Target, a bacterial PIN domain-containing protein: MEFYAAIDTNVLISALLSKNEDSPTVKILEAVFDGKIIPLYHKDILAEYDEVLHRDKFHLQEKVVHTVLLAIQQYGIEVFPQSTGIILADMDDLIFYEVAAEKENEGAYLVTGNQRHFPMKDFIVTPAKMIKIIENEI

Starting binder: SKYITPTLARLILKPLPPVARVLIREYKAQGFSKEEIEQKMIDFLKAKGFREEDFKKALKIVRKVIDEVFSE

The two are predicted to dock like this:
Amino acid sequence: MEFYAAIDTNVLISALLSKNEDSPTVKILEAVFDGKIIPLYHKDILAEYDEVLHRDKFHLQEKVVHTVLLAIQQYGIEVFPQSTGIILADMDDLIFYEVAAEKENEGAYLVTGNQRHFPMKDFIVTPAKMIKIIENEI
Amino acid sequence: SKYITPTLARLILKPLPPVARVLIREYKAQGFSKEEIEQKMIDFLKAKGFREEDFKKALKIVRKVIDEVFSE
Repeated sequence: MEFYAAIDTNVLISALLSKNEDSPTVKILEAVFDGKIIPLYHKDILAEYDEVLHRDKFHLQEKVVHTVLLAIQQYGIEVFPQSTGIILADMDDLIFYEVAAEKENEGAYLVTGNQRHFPMKDFIVTPAKMIKIIENEI
Repeated sequence: SKYITPTLARLILKPLPPVARVLIREYKAQGFSKEEIEQKMIDFLKAKGFREEDFKKALKIVRKVIDEVFSE
């Protein structure tokens, strides 16, 4: 069974920097490339991924970042969400919330390590919770 | 170390077939020859910081995809 998910940028960064194959964020990205998670994206999400992953402090090589962004697009679907009118402490997070909310009735999740940045919703889950959901549906 | 971690190498090898296909199709549409595309893809792979064993795996994948695209 496949799951739709919007994936917060810090989840992606954590996965790419981790040395631990068992970390929940590594397992999230592995699930995307295994076809178990269908990443939901938008041009503004891809633009944020591109900007943040190229920051010098992460030391990620250009061709690694390019591969990851192309892969997300090949495994995922583009979503054009309706505006929710919600105000968040960081409005850059809004696109992640709205993309996931657009597909909520189709079982979509928002995967984030920082649920406090978002309203309390059952579809907003940590990486560890998302992995448990996937493992329980097998 | 200038090499990517084993964890990252394993992660980015997984999507390499569809990613390579996109890049190779784009180069072919621009008019590059099969040989020119192979060299561009070798340069692309070298820039990722693979260790030798992972580079060989990646190159084998890339060569297979080049053959597939040119057989379409």

Every structure and binding outcome described here is a computational prediction, not a measurement.

## Mutant 1: L8Y, K14R

In the binder's first helix, L8 contacts target L16 and V64, while K14 lies against target F33 and forms a salt bridge with D34. Could L8Y with K14R give a tighter predicted hold?

Result: No, a far looser hold is predicted, with no reliable pose. Tyrosine may be too bulky or polar for the leucine's site, but either mutation could be responsible. The starting binder remains the parent, the best design so far.

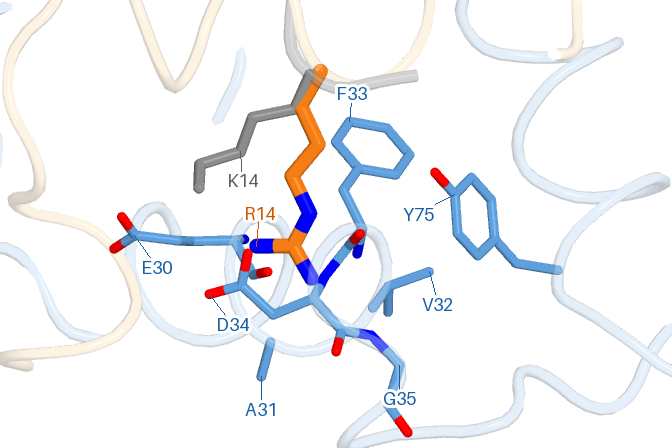
K14R near target F33 and D34, overlaid on the parent's pose, with the old side chain gray, the new one orange and target residues blue. The close-ups each come from a single predicted structure, whose polar contacts are dashed; a bond that most other predictions lack is treated as absent in the text.

## Mutant 2: L23W, F44W

Binder L23, in the first helix, touches target L70, and F44, in the second, touches target K63. Is L23W with F44W likely to strengthen predicted binding?

Result: No, it is probably neutral, and the parent stays. W23 still meets L70, while W44 only grazes target T67. The larger rings seem to be tolerated without adding useful contact.

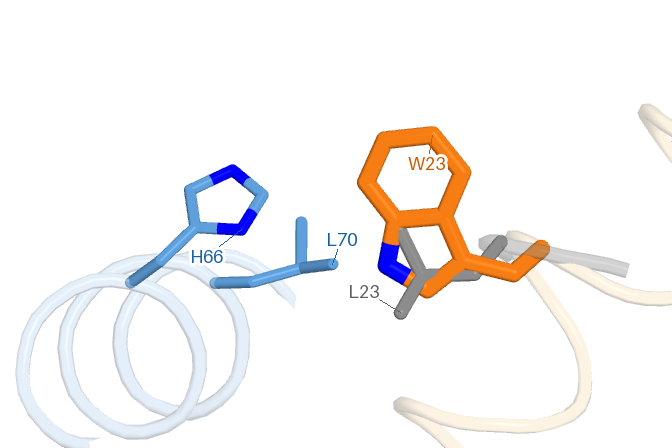
L23W beside target H66 and L70.

## Mutant 3: T5S, P15V

Binder T5, in the opening loop, rests against target K19. P15, in the first helix, nestles among target F33, A71 and Y75. Is the T5S, P15V mutant expected to bind better or worse than the parent?

Result: Worse; predicted binding drops sharply. S5 merely brushes target S18. V15 keeps proline's partners, but binder L8 loses target L16 and binder L11 loses target V26, suggesting that the helix sits differently.

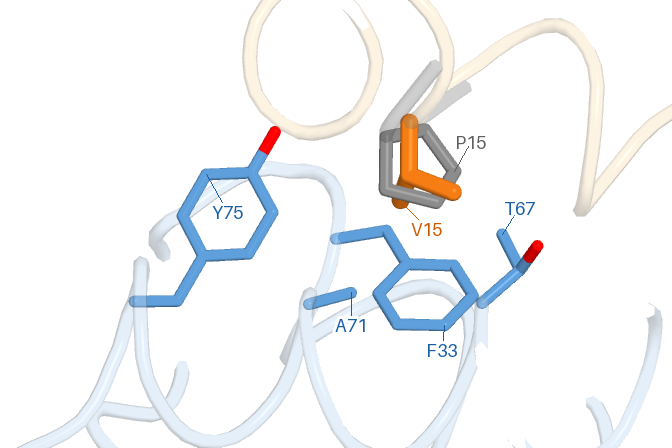
P15V among target F33, A71 and Y75.

## Mutant 4: L11F, G49A

Binder L11, in the first helix, contacts target V26, L29 and E30. The backbone of loop residue G49 hydrogen-bonds to target Q61. Is it correct to expect L11F with G49A to outperform the parent?

Result: Incorrect; it is predicted to underperform. F11 additionally reaches target A15 and F33, but A49 loses the hydrogen bond, and packing against target K19 and E21 is reduced. The ring may displace its neighbors, or the loop may need glycine's flexibility.

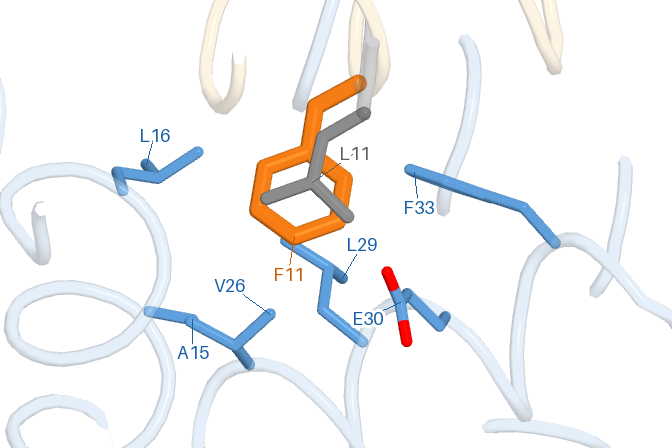
L11F with target A15, V26, L29, E30 and F33.

## Mutant 5: F44Y, A47S

F44 and A47, in the binder's second helix, both lean on target K63. Would F44Y with A47S be predicted to bind more weakly than the parent, or more strongly?

Result: Much weaker binding is predicted. Both new residues keep K63, and Y44 adds a hydrogen bond to target T67, while binder P15 loses target Y75. These contacts do not readily explain so large a drop.

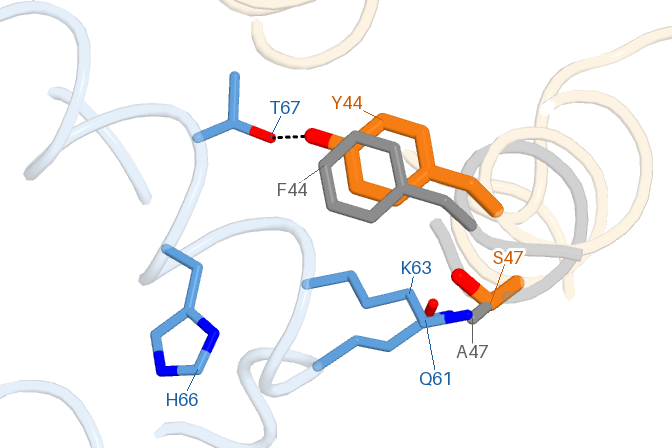
F44Y and A47S near target K63 and T67.

## Mutant 6: F44Q, A47G

The same binder residues beside target K63 now become glutamine and glycine. Does F44Q with A47G improve predicted binding?

Result: Yes, and this mutant becomes the parent. Q44 keeps K63, G47 only skims target Q61 and K63, and binder T7 gains a hydrogen bond to target E21. Less bulk may let the binder settle more comfortably, though neither mutation can be credited alone.

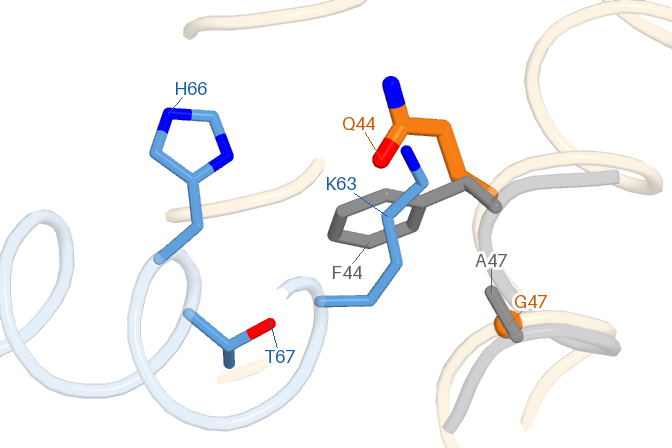
F44Q and A47G near target K63, H66 and T67.

## Mutant 7: I4N, I12F

Binder I4, in the opening loop, lightly brushes target Q61 and V64. I12, in the first helix, sits against V64. Could I4N with I12F tighten the modelled hold?

Result: No, the predicted hold is far looser, and no dependable pose emerges. Phenylalanine may fit poorly in an aliphatic site, or asparagine may remove useful hydrophobic character from the loop.

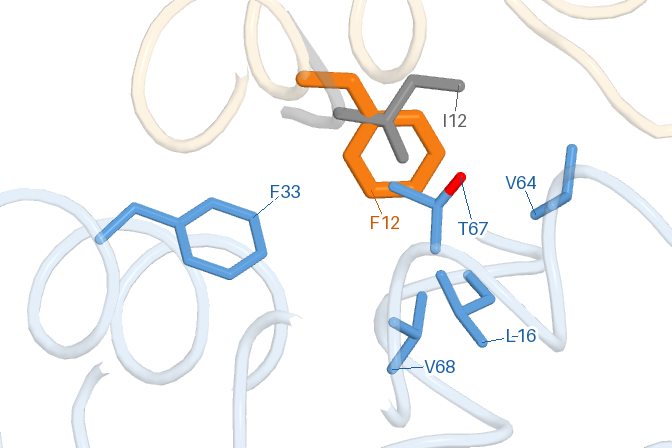
I12F near target V64, T67 and V68.

## Mutant 8: L8H, K14R

Binder L8 touches target L16 and V64. K14 now lies along target E30 and F33, still pairing with D34. Is L8H with K14R likely to strengthen predicted binding?

Result: No, it is predicted to weaken it greatly; the binder cannot be placed with confidence. Like tyrosine, histidine puts a polar ring against hydrophobic partners. Both mutants also carry K14R, however, so the cause remains unresolved.

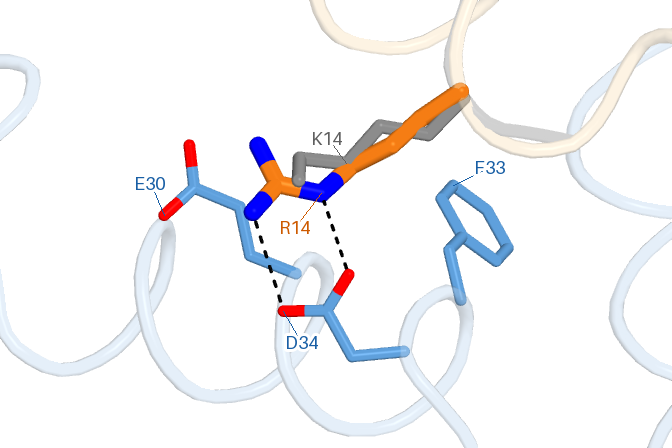
K14R beside target E30, F33 and D34.

## Mutant 9: T5Q, P15A

Binder T5 contacts target K19, and P15 contacts target F33, A71 and Y75. Suppose I am deciding whether to order the T5Q, P15A mutant: is it expected to bind better or worse than the parent?

Result: Worse; predicted binding drops. Q5 retains K19, but A15 reaches only F33. Binder L11 again trades target V26 for F33, as it did with P15V, hinting that proline helps position the helix.

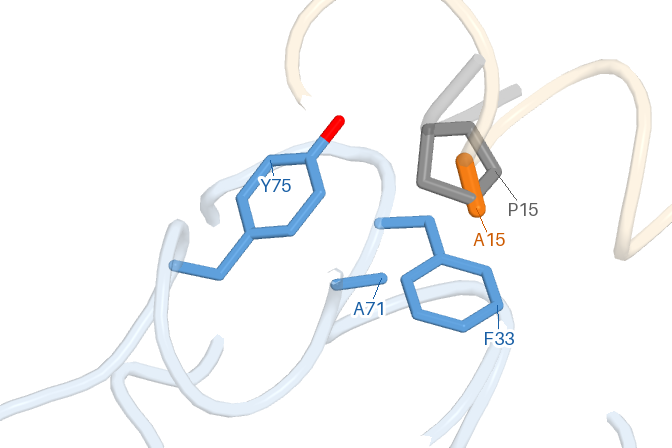
P15A facing target F33, A71 and Y75.

## Mutant 10: P15T, Q44E

Binder P15 sits among target F33, A71 and Y75, and Q44 lies against target K63. Is it correct to expect P15T with Q44E to outperform the parent?

Result: Incorrect; it is predicted to fall short. E44 forms a salt bridge with K63, but T15 misses Y75, and binder L11 shifts as before. Any benefit from the charge pair may be outweighed by losing proline.

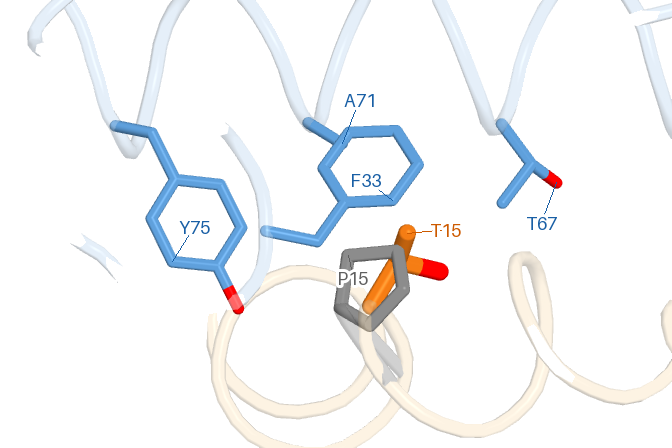
P15T with target F33, A71 and Y75.

## Mutant 11: I12K, L23D

In the binder's first helix, I12 meets target V64 and L23 meets target L70. Would I12K with L23D be expected to bind more weakly or more strongly?

Result: Far weaker binding is predicted, with no credible pose. Each mutation puts a charge against a hydrophobic partner, which probably costs hydration without offering a countercharge.

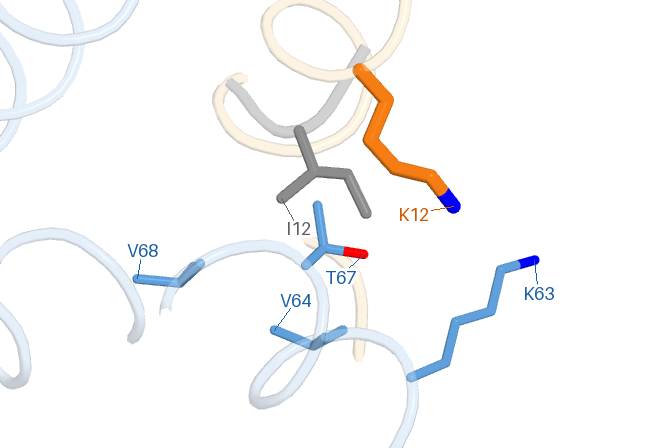
I12K near target K63, V64, T67 and V68.

## Mutant 12: P15V, K34R

Binder P15 touches target F33, A71 and Y75, whereas K34, in the second helix, has no lasting target contact. Does P15V with K34R improve predicted binding?

Result: No, it makes predicted binding worse. R34 also stays clear of the target, making P15V the likelier cause. Valine preserves the local contacts, yet binder L11 loses target V26 and L29. Every proline replacement has disturbed L11, so proline's shape probably matters beyond its own contacts.

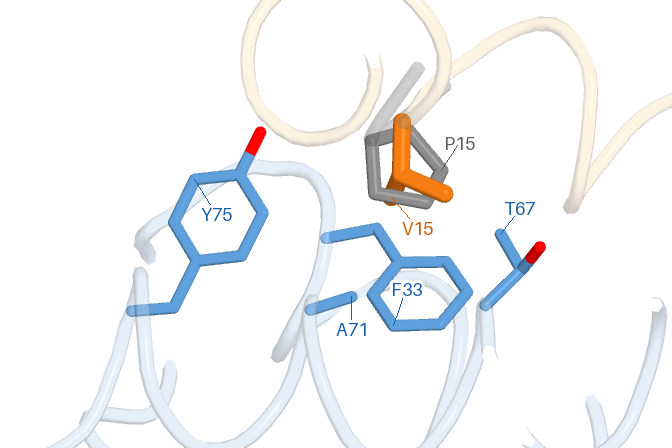
P15V against target F33, A71 and Y75.

## Mutant 13: K14A, G47N

Binder K14 contacts target E30 and F33 and pairs with D34. G47 just skims target Q61 and K63. Could K14A with G47N give a tighter predicted hold?

Result: No, a much looser hold is predicted, without a trustworthy pose. Alanine has neither lysine's charge nor its long hydrocarbon stem, and asparagine may crowd position 47.

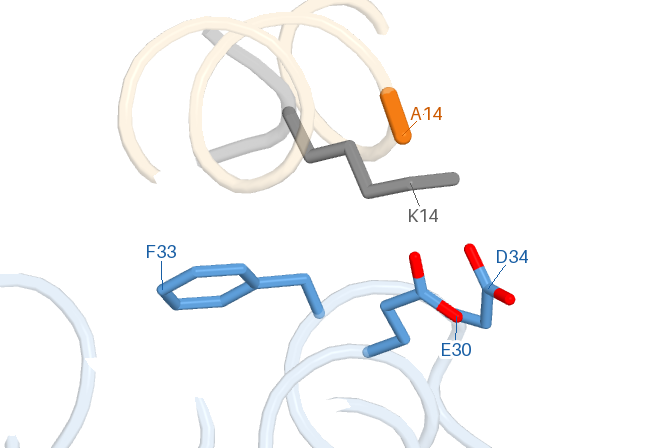
K14A beside target E30, F33 and D34.

## Mutant 14: T5L, Q44R

Binder T5 rests against target K19, and Q44 against target K63. Is T5L with Q44R likely to strengthen computed binding?

Result: No, it is predicted to weaken it greatly. The binder adopts a different pose, with L5 against target V64 and R44 hydrogen-bonded to the backbone of target G76. Repulsion between arginine and K63 could disfavor the original arrangement, as could losing threonine at the start of the helix.

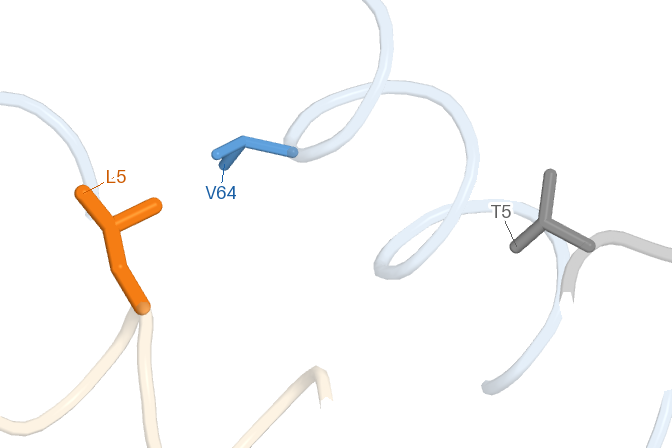
T5L near target V64, with the parent overlaid on the mutant's pose.

## Mutant 15: R10Q, K14E

In the binder's first helix, R10 forms salt bridges with target E21 and E30, and K14 with target D34. Is R10Q with K14E expected to bind better or worse than the parent?

Result: Worse; predicted binding falls steeply, and the pose is uncertain. Removing one positive charge and reversing the other probably turns attraction to this acidic surface into repulsion.

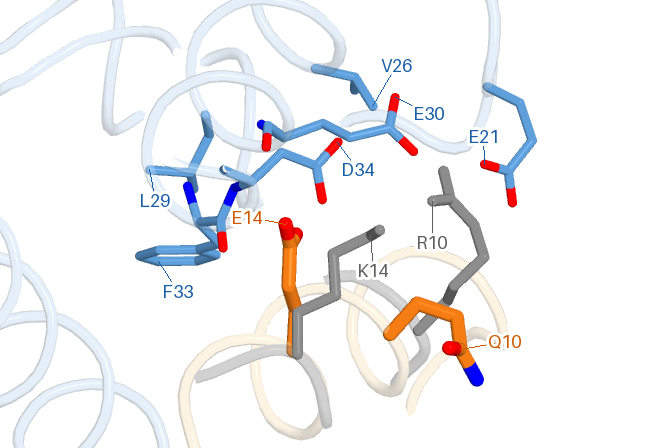
R10Q and K14E near target E21, E30 and D34, overlaid on the parent's pose.

## Mutant 16: I4L, P6V

Binder I4 grazes target Q61 and V64, and P6, at the start of the first helix, grazes target E21. Is it correct to expect I4L with P6V to outperform the parent?

Result: Incorrect; it is predicted to underperform badly, with no convincing pose. Such light contacts do not explain this. These residues may instead shape the binder's entry into the helix.

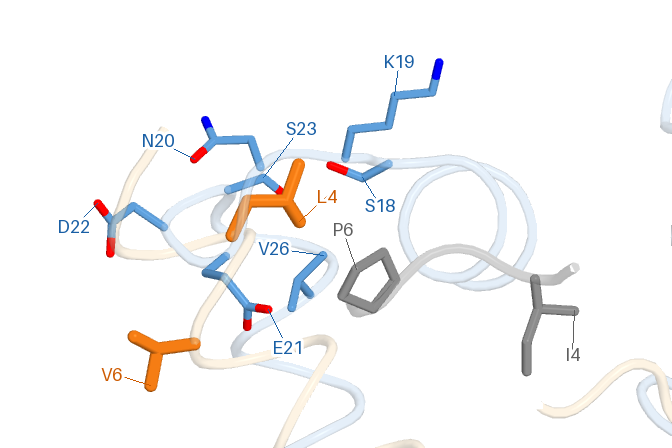
I4L and P6V near target K19, N20 and E21, overlaid on the parent's pose.

## Mutant 17: Q44Y, K48L

In the binder's second helix, Q44 and K48 both touch target K63. K48 also hydrogen-bonds to the K63 backbone and to target T67. Would Q44Y with K48L be predicted to bind more weakly or more strongly?

Result: Stronger binding is predicted, and this mutant becomes the parent. Y44 lies against target K63 and H66 and hydrogen-bonds to H66 and T67, including the T67 backbone. L48 gives up lysine's hydrogen bonds but contacts K63 and V64, and it removes a like charge beside K63. Tyrosine fared poorly alongside S47 and K48, so its value may depend on its neighbors.

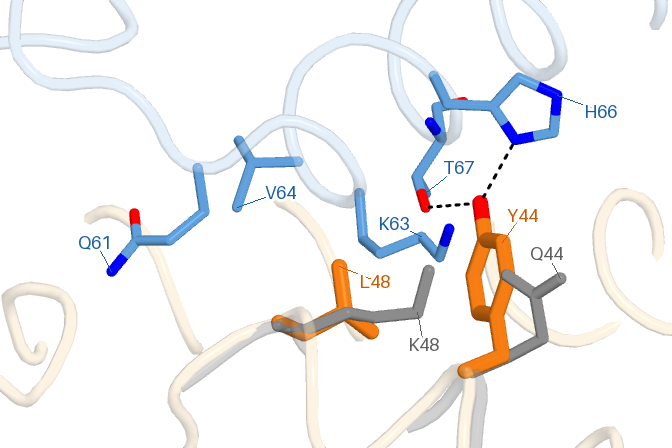
Q44Y and K48L with target K63, V64, H66 and T67.

## Mutant 18: L8E, G47P

Binder L8 contacts target L16 and V64, while G47 hardly reaches target Q61 and K63. Does L8E with G47P improve predicted binding?

Result: No, it makes predicted binding much worse. E8 only brushes target L16 and L60, P47 meets K63, and binder T7 loses target E21. Glutamate probably suits the hydrophobic site poorly, and proline may distort the second helix.

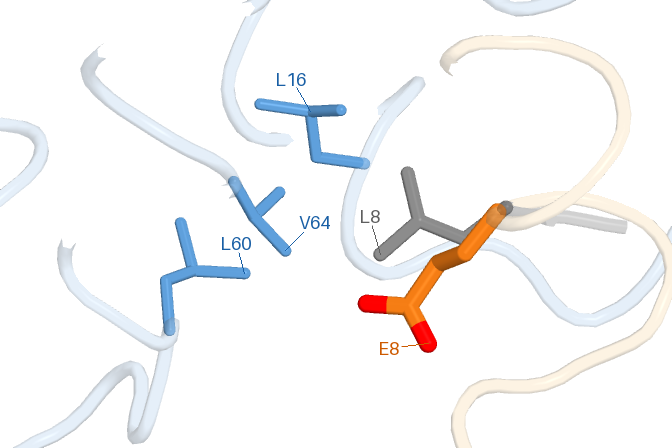
L8E near target L16, L60 and V64.

## Mutant 19: I4K, R10Q

Binder I4 lightly touches target Q61 and V64, and R10 pairs with target E21 and E30. Could I4K with R10Q tighten the modelled hold?

Result: No, a looser hold is predicted. K4 forms a salt bridge with E21, but Q10 makes no steady contact, and binder T7 loses E21. The relocated charge apparently cannot replace an arginine that spans both glutamates.

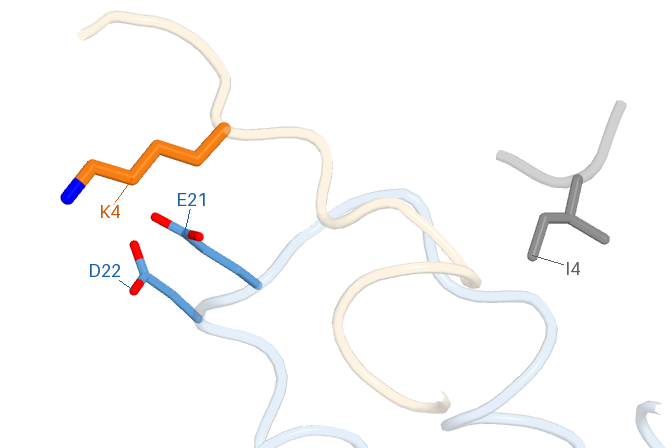
I4K beside target E21 and D22, with the parent overlaid on the mutant's pose.

## What this target wants

The best design is mutant 17, which differs from the start by F44Y, A47G and K48L. It has a confidently modelled interface and is predicted to bind far better than the starting binder.

Final binder: SKYITPTLARLILKPLPPVARVLIREYKAQGFSKEEIEQKMIDYLKGLGFREEDFKKALKIVRKVIDEVFSE

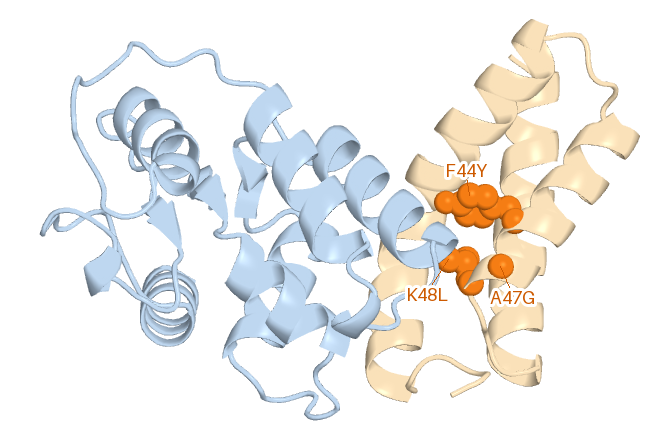
The final complex, with the target pale blue, the binder pale orange and side chains that differ from the start as orange spheres.

Mutations always came in pairs, so preferences at single positions are inferences. In the binder's first helix, the predictions favor aliphatic side chains: L8 against target L16 and V64, L11 against V26, and isoleucine at 12. They favor P15 among target F33, A71 and Y75, and positive R10 and K14 facing target E21, E30 and D34. Binder T5 and T7 hold the region around target K19 and E21, while P18, V19, V22 and L23 cover the target helix from T67 to Y75.

In the second helix, the predictions favor Y44, G47 and L48 together, combining hydrogen bonds to target H66 and T67 with packing against K63 and V64. They disfavor charges or rings at binder positions 8 and 12, replacing P15, removing the positive charges at 10 and 14, and changing I4 or its neighbors T5 and P6. An added contact is no guarantee of better predicted binding when existing ones are lost.